# Dressing a Charged Helix: Binder Design on a Response Regulator

## The chemical problem

The target is a two-component system response regulator from an Omnitrophica bacterium. Its binding site is mostly one helix, and the chemistry along it changes quickly. Glu115 sits near one end, followed by Pro117, His118 and Arg121. Ala124 and Leu127 offer a greasy patch beside Phe34 from a nearby loop, and Asp128, Glu129 and Arg131 crowd the far end. A binder must therefore satisfy positive, negative and oily surfaces within a few helical turns.

Target sequence: MLMNGDVKKAKISVIDDEKDLVEALKDFLEPRNFTVSFAYDGRSGLEIIRKEKPDVVLLDIAMPDIDGRDVLVELKNNDDTKDIPVIMLTCKSAQVEIDYGMELGASAYITKPYESPHLLRQIAHVLDEKRSEDFKEKQ

The starting binder is a 64-residue minibinder that lays its helices 2 and 3 against this site.

Starting binder sequence: SEEEFYASFTKEDLDALNRILTGIENALKDPDAGLSPEERRIAQRLADRLDVVFERAWMARMAQ

In silico complex, binder last:
């Protein structure tokens, strides 16, 4: 809930097995008024998402236990999590992979390597879209 | 004022700025984009400045 008067930090969950990347994302996002939670595999990722109820998820495909695309499908099939926007952040850059991730319900798709300002702009866009959808539902 | 400037950006303005900045980034990554070394330095400097504008304008919108 990002609303008037008392700005609350947006919550981001990062699900990626690359520990150096996760640390870099924390170092980039936390100074920019985000709260970051993380998991290094798909099962832990599902647990942290359910616990933290983040405003956006950054999700890699290639993880040691479960394909991130299966994590995405599970999130979109559960009423408690289906409305949480998911940004795929992954090395899989072929257009067919991008199209498939978007078809499964991803809100955006960022291929590695990426520029940090581009990541911020995508997060901002996704949060703005969610804010607009929430406003319309309350009308 | 500076606050009024940043608060005046619409969602559509930020979406367009995002696309423009992404285009600049892609051109800077492409060795065949036809940019001289000087043009690359200028483009990077302008992108850095516009990214600051984007971030401040977005923060101004979120504070409402």
């Amino acid at each position: 809930m990002l609303m008037n008067g008392d700005v609350k930090k947006a919550k981001i969950s990062v699900i990626d097995d690359e520990k150096d990347l996760v640390e870099a994302l924390k170092d980039f996002l936390e100074p920019r008024n985000f709260t970051v939670s993380f998991a290094y595999d798909g099962r832990s990722g599902l647990e942290i998402i359910r616990k933290e109820k983040p405003d956006v998820v950054l999700l890699d495909i290639a993880m040691p236990d479960i394909d991130g695309r299966d994590v995405l499908v599970e999130l979109k099939n559960n009423d408690d999590t289906k409305d949480i926007p998911v940004i795929m952040l992954t090395c899989k850059s072929a257009q067919v992979e991008i199209d498939y991730g978007m078809e499964l319900g991803a809100s955006a798709y960022i291929t590695k390597p990426y520029e940090s300002p581009h990541l911020l702009r995508q997060i901002a866009h996704v949060l703005d879209e969610k804010r607009s959808e929430d406003f319309k539902e309350k009308q | 004022s500076e606050e009024e400037f940043y608060a005046s950006f619409t969602k559509e303005d930020l979406d367009a700025l995002n696309r423009i900045l992404t285009g600049i980034e892609n051109a800077l990554k492409d060795p065949d984009a036809g940019l001289s070394p000087e043009e690359r330095r200028i483009a990077q400097r302008l992108a850095d400045r516009l990214d600051v504008v984007f971030e401040r304008a977005w923060m101004a919108r979120m504070a409402q």

Structures and outcomes alike are computed, not measured: each verdict reflects how favorably a structure prediction model rates the variant's interface. All changes below are in the binder. Each variant is compared with the parent, the best design so far.

## The tail of helix 3 and the acidic end

Q: What does Ala63Lys do, near the end of helix 3?

A: It is predicted to leave binding about unchanged, so the parent stays. Ala63 only grazes the target's Val7, while Lys63 lies against it. Probably little is gained because Val7 offers the lysine's charge no partner.

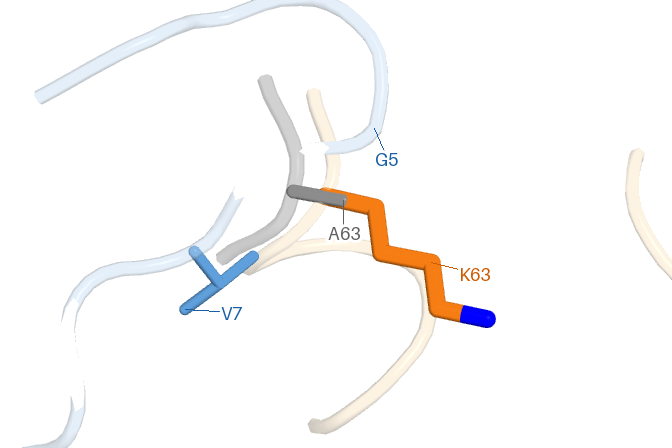
Close-up of Ala63Lys near target residues Gly5 and Val7, with the old side chain gray, the new one orange and the target's residues blue. The close-ups each come from a single predicted structure, whose polar contacts are dashed; only those that persist from model to model count as bonds in the text.

Q: What if Ala63Lys is joined by two changes nearer the middle of the interface, as Glu25Tyr + Asp51Asn + Ala63Lys?

A: This variant is less likely to bind, by the model, and the parent is kept. In the parent, Glu25 touches the target's Glu115 and Asp51 touches Pro117, and both form salt bridges with Arg121. The model can't place the variant reliably, so its new contacts can't be read. They don't explain the result, and no single change can be blamed.

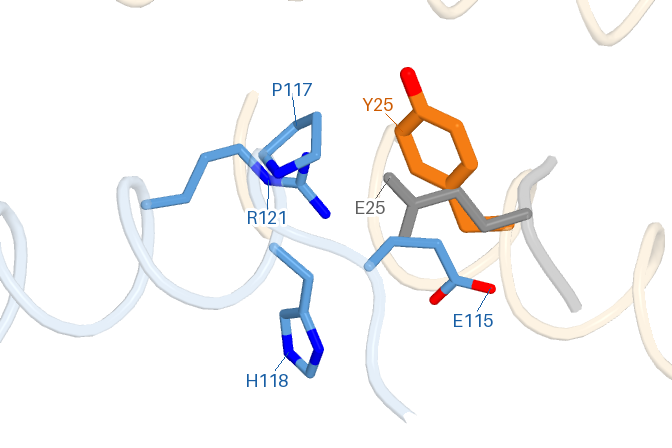
Close-up of Glu25Tyr near target residues Glu115, Pro117, His118 and Arg121.

Q: At the other end of helix 2, what does Lys11Glu do?

A: It is predicted to impair binding, and the parent stands. Lys11 rests on the target's Asp128 and Glu129 and forms a salt bridge with Glu129. Glu11 instead brings a negative charge close to Asp128, and repulsion is the likely cost. Two hydrogen bonds elsewhere also disappear: Asn18 to Gln122 and Thr22 to His118.

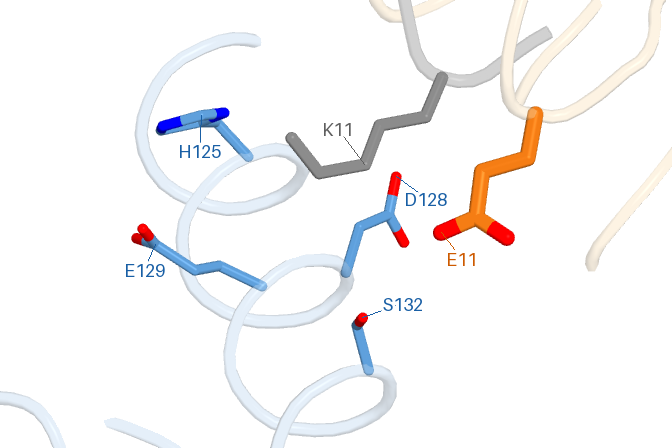
Close-up of Lys11Glu near target residues His125, Asp128, Glu129 and Ser132.

## From Glu115 to Arg121

Q: How does Glu39Asp + Ala47Lys + Asp51Asn, all on helix 3, compare with the parent?

A: It is predicted to improve binding, and all three changes carry forward into a new parent. Residue 39 has no steady target contact before or after. Ala47 has none either, but Lys47 forms a salt bridge with the target's Glu115, a pairing of opposite charges that plausibly helps. Asn51 stays against Pro117 and replaces Asp51's salt bridge to Arg121 with a hydrogen bond. Nearby, Glu25 gains a hydrogen bond to His118 but now sits close to like-charged Glu115, while Thr22 loses its own bond to His118. The three changes are not separated, so none earns sole credit.

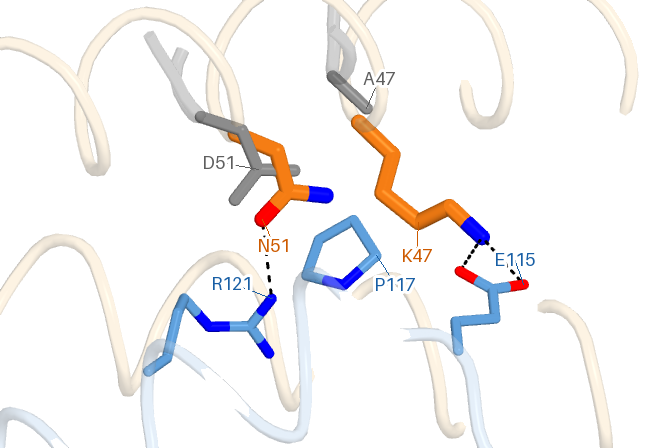
Close-up of Asp51Asn and Ala47Lys near target residues Glu115, Pro117 and Arg121.

Q: What follows from Leu21Tyr + Thr22Leu + Phe54Tyr, three changes around Arg121?

A: Binding is predicted to be greatly impaired, so the parent remains. Leu21 lies on the target's Arg121, Thr22 hydrogen-bonds to it, and Phe54 covers both Arg121 and Ala124. No trustworthy placement emerges for the new side chains. Leucine at 22 cannot replace threonine's hydrogen bond, which may contribute, but the variant doesn't isolate it.

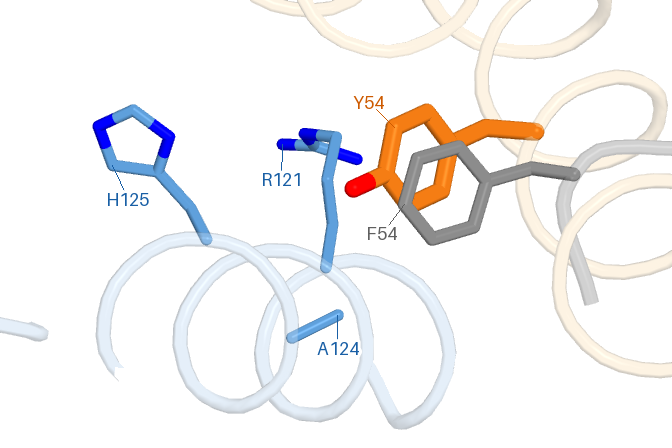
Close-up of Phe54Tyr near target residues Arg121, Ala124 and His125.

Q: And Glu25Asp + Lys47Leu + Met62Ile?

A: The model rates this variant less likely to bind, and the parent is retained. Asp25 keeps the salt bridge with the target's Arg121 and the contact with His118, but loses Glu25's hydrogen bond to His118 and its closeness to Glu115. Leu47 gives up the salt bridge with Glu115 and merely brushes Arg121. Residue 62 makes only glancing contacts either way, losing the one with Asp128. An uncharged leucine facing Glu115 is a plausible part of the loss, though the changes came together.

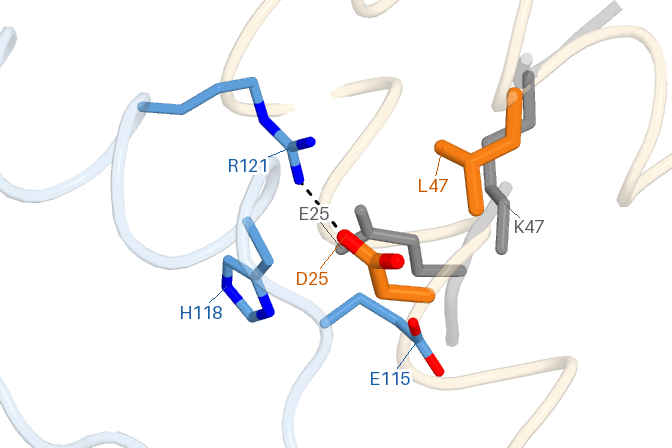
Close-up of Glu25Asp and Lys47Leu near target residues Glu115, His118 and Arg121.

## The acidic end and the middle of the helix

Q: What does Lys11Pro + Arg61Ala + Gln64His do?

A: It is predicted to impair binding, leaving the parent in place. Lys11 touches the target's Asp128 and pairs with Glu129, while Arg61 forms a salt bridge with Asp128. Pro11 and Ala61 have no steady target contact. His64, where Gln64 had none, only skims Gly5 and Val7. Losing two positive charges beside two acids is the likeliest reason, shared between positions 11 and 61.

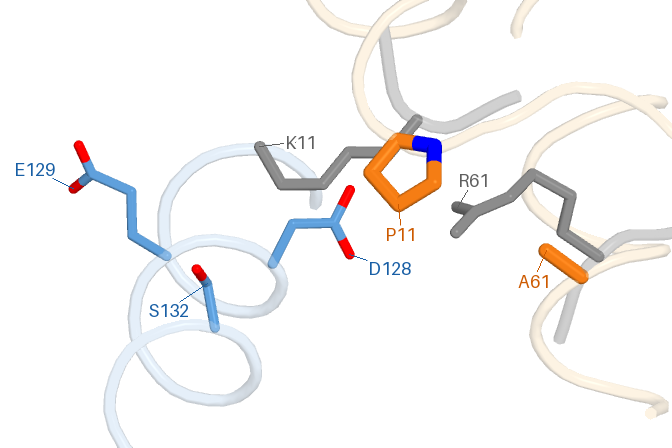
Close-up of Lys11Pro and Arg61Ala near target residues Asp128, Glu129 and Ser132.

Q: Does Ala63Lys behave differently in the current parent?

A: Binding is again predicted to be about the same, and the change is not carried forward. As before, a grazing contact with the target's Val7 becomes a fuller one, with no partner there for the new charge.

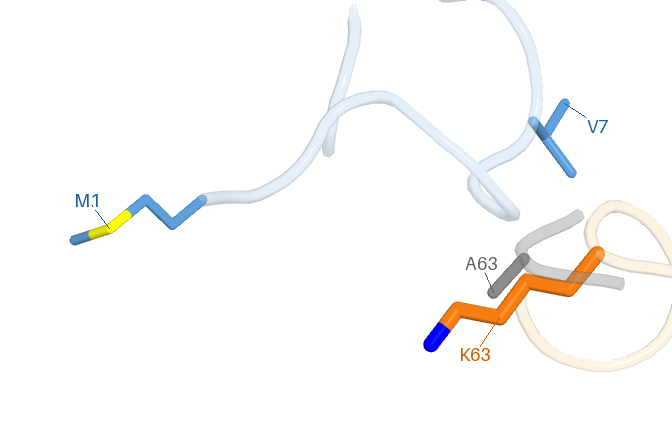
Close-up of Ala63Lys near target residues Met1 and Val7.

Q: What about Phe54Glu + Met59Ser + Arg61Gln, along helix 3?

A: This variant is far less likely to bind, by the model, so the parent stays. Phe54 covers the target's Arg121 and Ala124, Met59 lightly meets Arg32, and Arg61 pairs with Asp128. The variant has no dependable placement. A charged glutamate is a poor substitute for an aromatic ring against Ala124, which may be part of the problem, but the three changes can't be told apart.

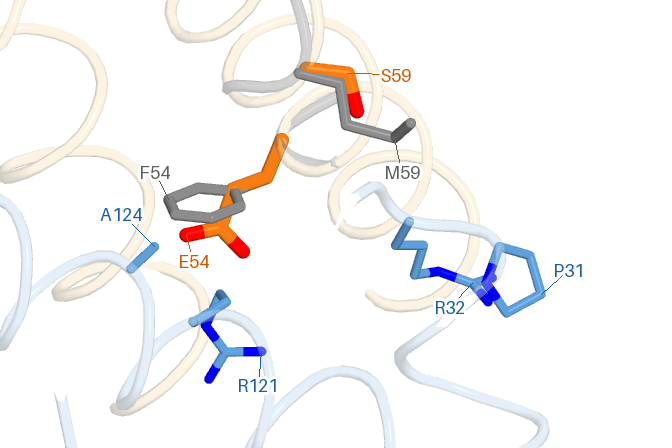
Close-up of Phe54Glu and Met59Ser near target residues Pro31, Arg32, Arg121 and Ala124, with the variant laid onto the earlier design's pose.

Q: How does Lys11Arg + Asn18Val + Lys47Ala fare?

A: A large loss of binding is predicted, and the parent is unchanged. Asn18 lies on the target's Arg121 and hydrogen-bonds to both Arg121 and Gln122; Lys47 pairs with Glu115. Arg11 keeps the positive charge of Lys11, but the side chains of Val18 and Ala47 can't make the polar contacts they replace. That likely matters, although the model's placement is too uncertain to show how.

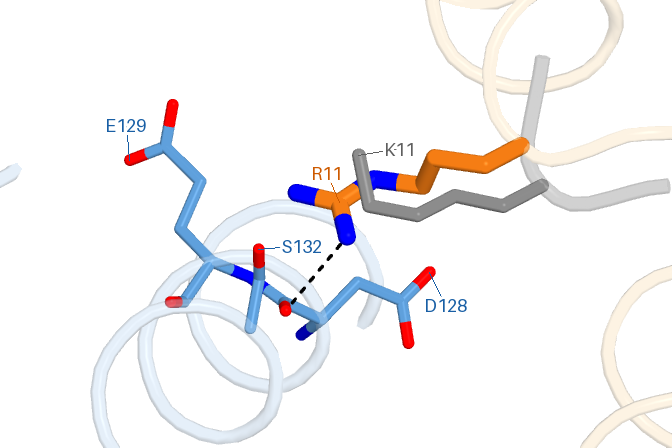
Close-up of Lys11Arg near target residues Asp128, Glu129 and Ser132.

## The greasy patch by Phe34 and the end of helix 3

Q: What happens with Trp58Arg alone?

A: Binding is predicted to be much impaired, and the parent is kept. Trp58 spreads over the target's Phe34, Ala124 and Leu127 and hydrogen-bonds to Asp128. Arginine could in principle suit Asp128, but it is a poor match for the oily trio, the probable reason for the loss. Its actual position can't be predicted with confidence.

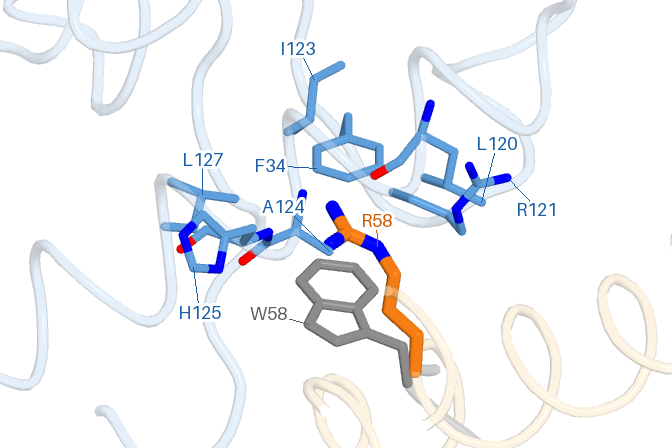
Close-up of Trp58Arg near target residues Phe34, Leu120, Arg121, Ile123, Ala124, His125 and Leu127, with the variant laid onto the earlier design's pose.

Q: One turn further along, what does Met62Leu do?

A: It makes essentially no predicted difference, so the parent stands. Met62 lightly meets the target's Val7, Asp128 and Arg131; Leu62 keeps the first and last. One oily side chain replaces another at a loosely held spot, which fits the flat result.

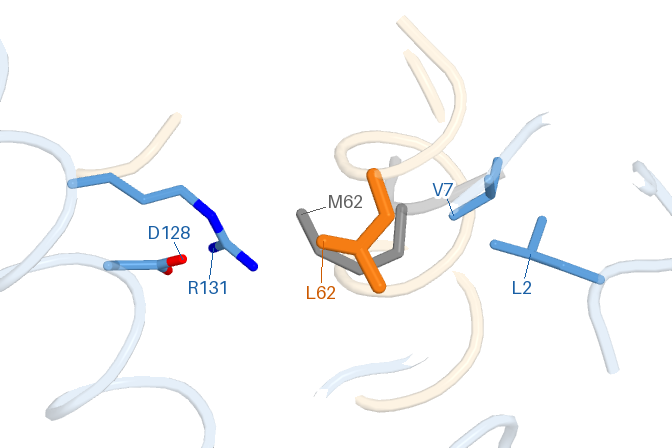
Close-up of Met62Leu near target residues Leu2, Val7, Asp128 and Arg131.

## Around His118

Q: What does Glu25Tyr do by itself in this parent?

A: It is predicted to improve binding greatly, and Tyr25 carries forward into a new parent. Glu25 has a salt bridge with the target's Arg121 and a hydrogen bond to His118, but crowds like-charged Glu115. Tyr25 gives up both bonds and lies against Glu115 and His118; removing the charge clash is a likely benefit. Thr22 now also rests on His118, and Lys29 gains hydrogen bonds to Thr111 and the backbone of Pro113. Tyr25 also appeared in an earlier losing combination, without Lys47, so its value may depend on its surroundings.

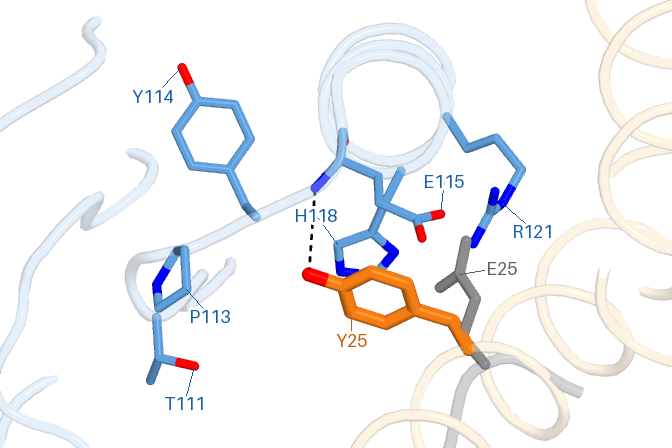
Close-up of Glu25Tyr near target residues Thr111, Pro113, Tyr114, Glu115, His118 and Arg121.

Q: And Phe54Tyr on its own?

A: Predicted binding stays about level, and the parent keeps Phe54. Either ring covers the target's Arg121 and Ala124, so the shared aromatic character probably matters more than the added hydroxyl.

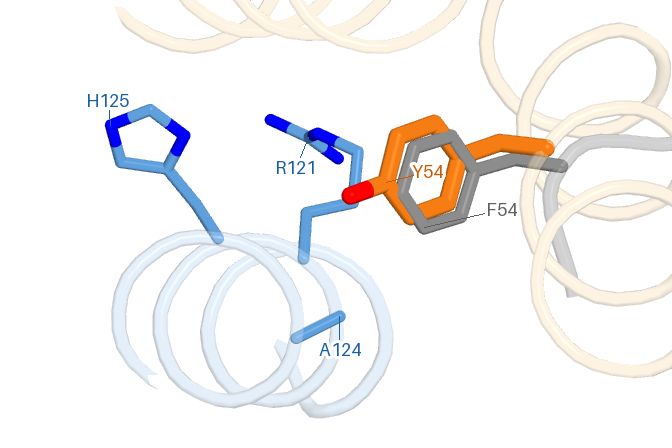
Close-up of Phe54Tyr near target residues Arg121, Ala124 and His125.

Q: What does Thr22Ile do, next to Tyr25?

A: The variant is much less likely to bind, by the model, and is not adopted. Thr22 rests on the target's His118 and hydrogen-bonds to Arg121. Ile22 only skims His118, Arg121 and Gln122, and its side chain can't form a hydrogen bond, a likely cost. Asp15's bond to His125 and both of Lys29's hydrogen bonds vanish too.

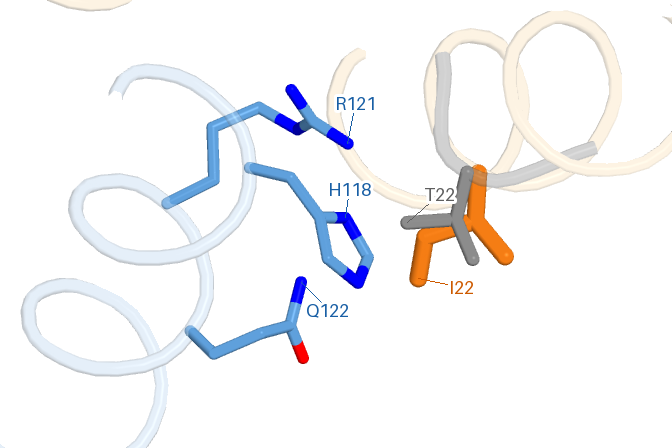
Close-up of Thr22Ile near target residues His118, Arg121 and Gln122.

Q: How does Asn18Asp + Tyr25Glu + Trp58Tyr compare?

A: Binding is predicted to be far weaker, so the parent is retained. Asp18 gains a salt bridge with the target's Arg121 and keeps a hydrogen bond to Gln122. Glu25 regains its bonds to His118 and Arg121 but again crowds Glu115, and Lys29's hydrogen bonds disappear. Tyr58 holds only Ala124, losing Phe34, Leu127 and Asp128. The returning like charge and the smaller ring both plausibly hurt, but their shares are unknown.

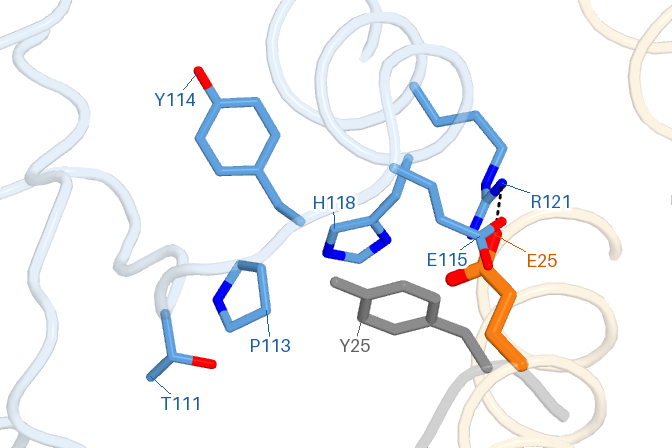
Close-up of Tyr25Glu near target residues Thr111, Pro113, Tyr114, Glu115, His118 and Arg121.

## The whole interface

The best design overall is the starting binder with Glu25Tyr + Glu39Asp + Ala47Lys + Asp51Asn. By the model, it is far more likely to bind than the start.

Final binder sequence: SEEEFYASFTKEDLDALNRILTGIYNALKDPDAGLSPEDRRIAQRLKDRLNVVFERAWMARMAQ

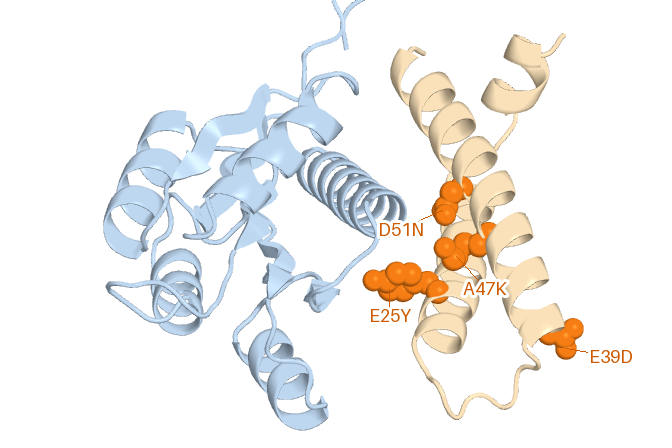
The whole final complex, with the target pale blue, the binder pale orange and the side chains that differ from the start shown as orange spheres.

## What this target wants from a binder

The predictions favor matching each stretch of the target helix with its own chemistry. Facing Asp128 and Glu129, position 11 wants a positive charge: glutamate there loses on its own. Arg61 probably helps at the same end, though it was changed only in combinations.

Near Glu115, avoid negative charge. Tyr25 is strongly favored over glutamate in the later parent, and Lys47 offers an opposite charge, though its benefit is never isolated. Around Arg121, keep side chains that can hydrogen-bond: Thr22 clearly outperforms isoleucine, while Asn18 and Asn51 look suitable with less certainty.

Over Ala124, position 54 wants an aromatic ring, and phenylalanine and tyrosine serve about equally. By Phe34 and Leu127, Trp58 is the side chain to protect; arginine there is strongly disfavored, and tyrosine lost within a combination. Positions 62 and 63 matter least: leucine at 62 and lysine at 63 change little alone, so design effort is better spent elsewhere.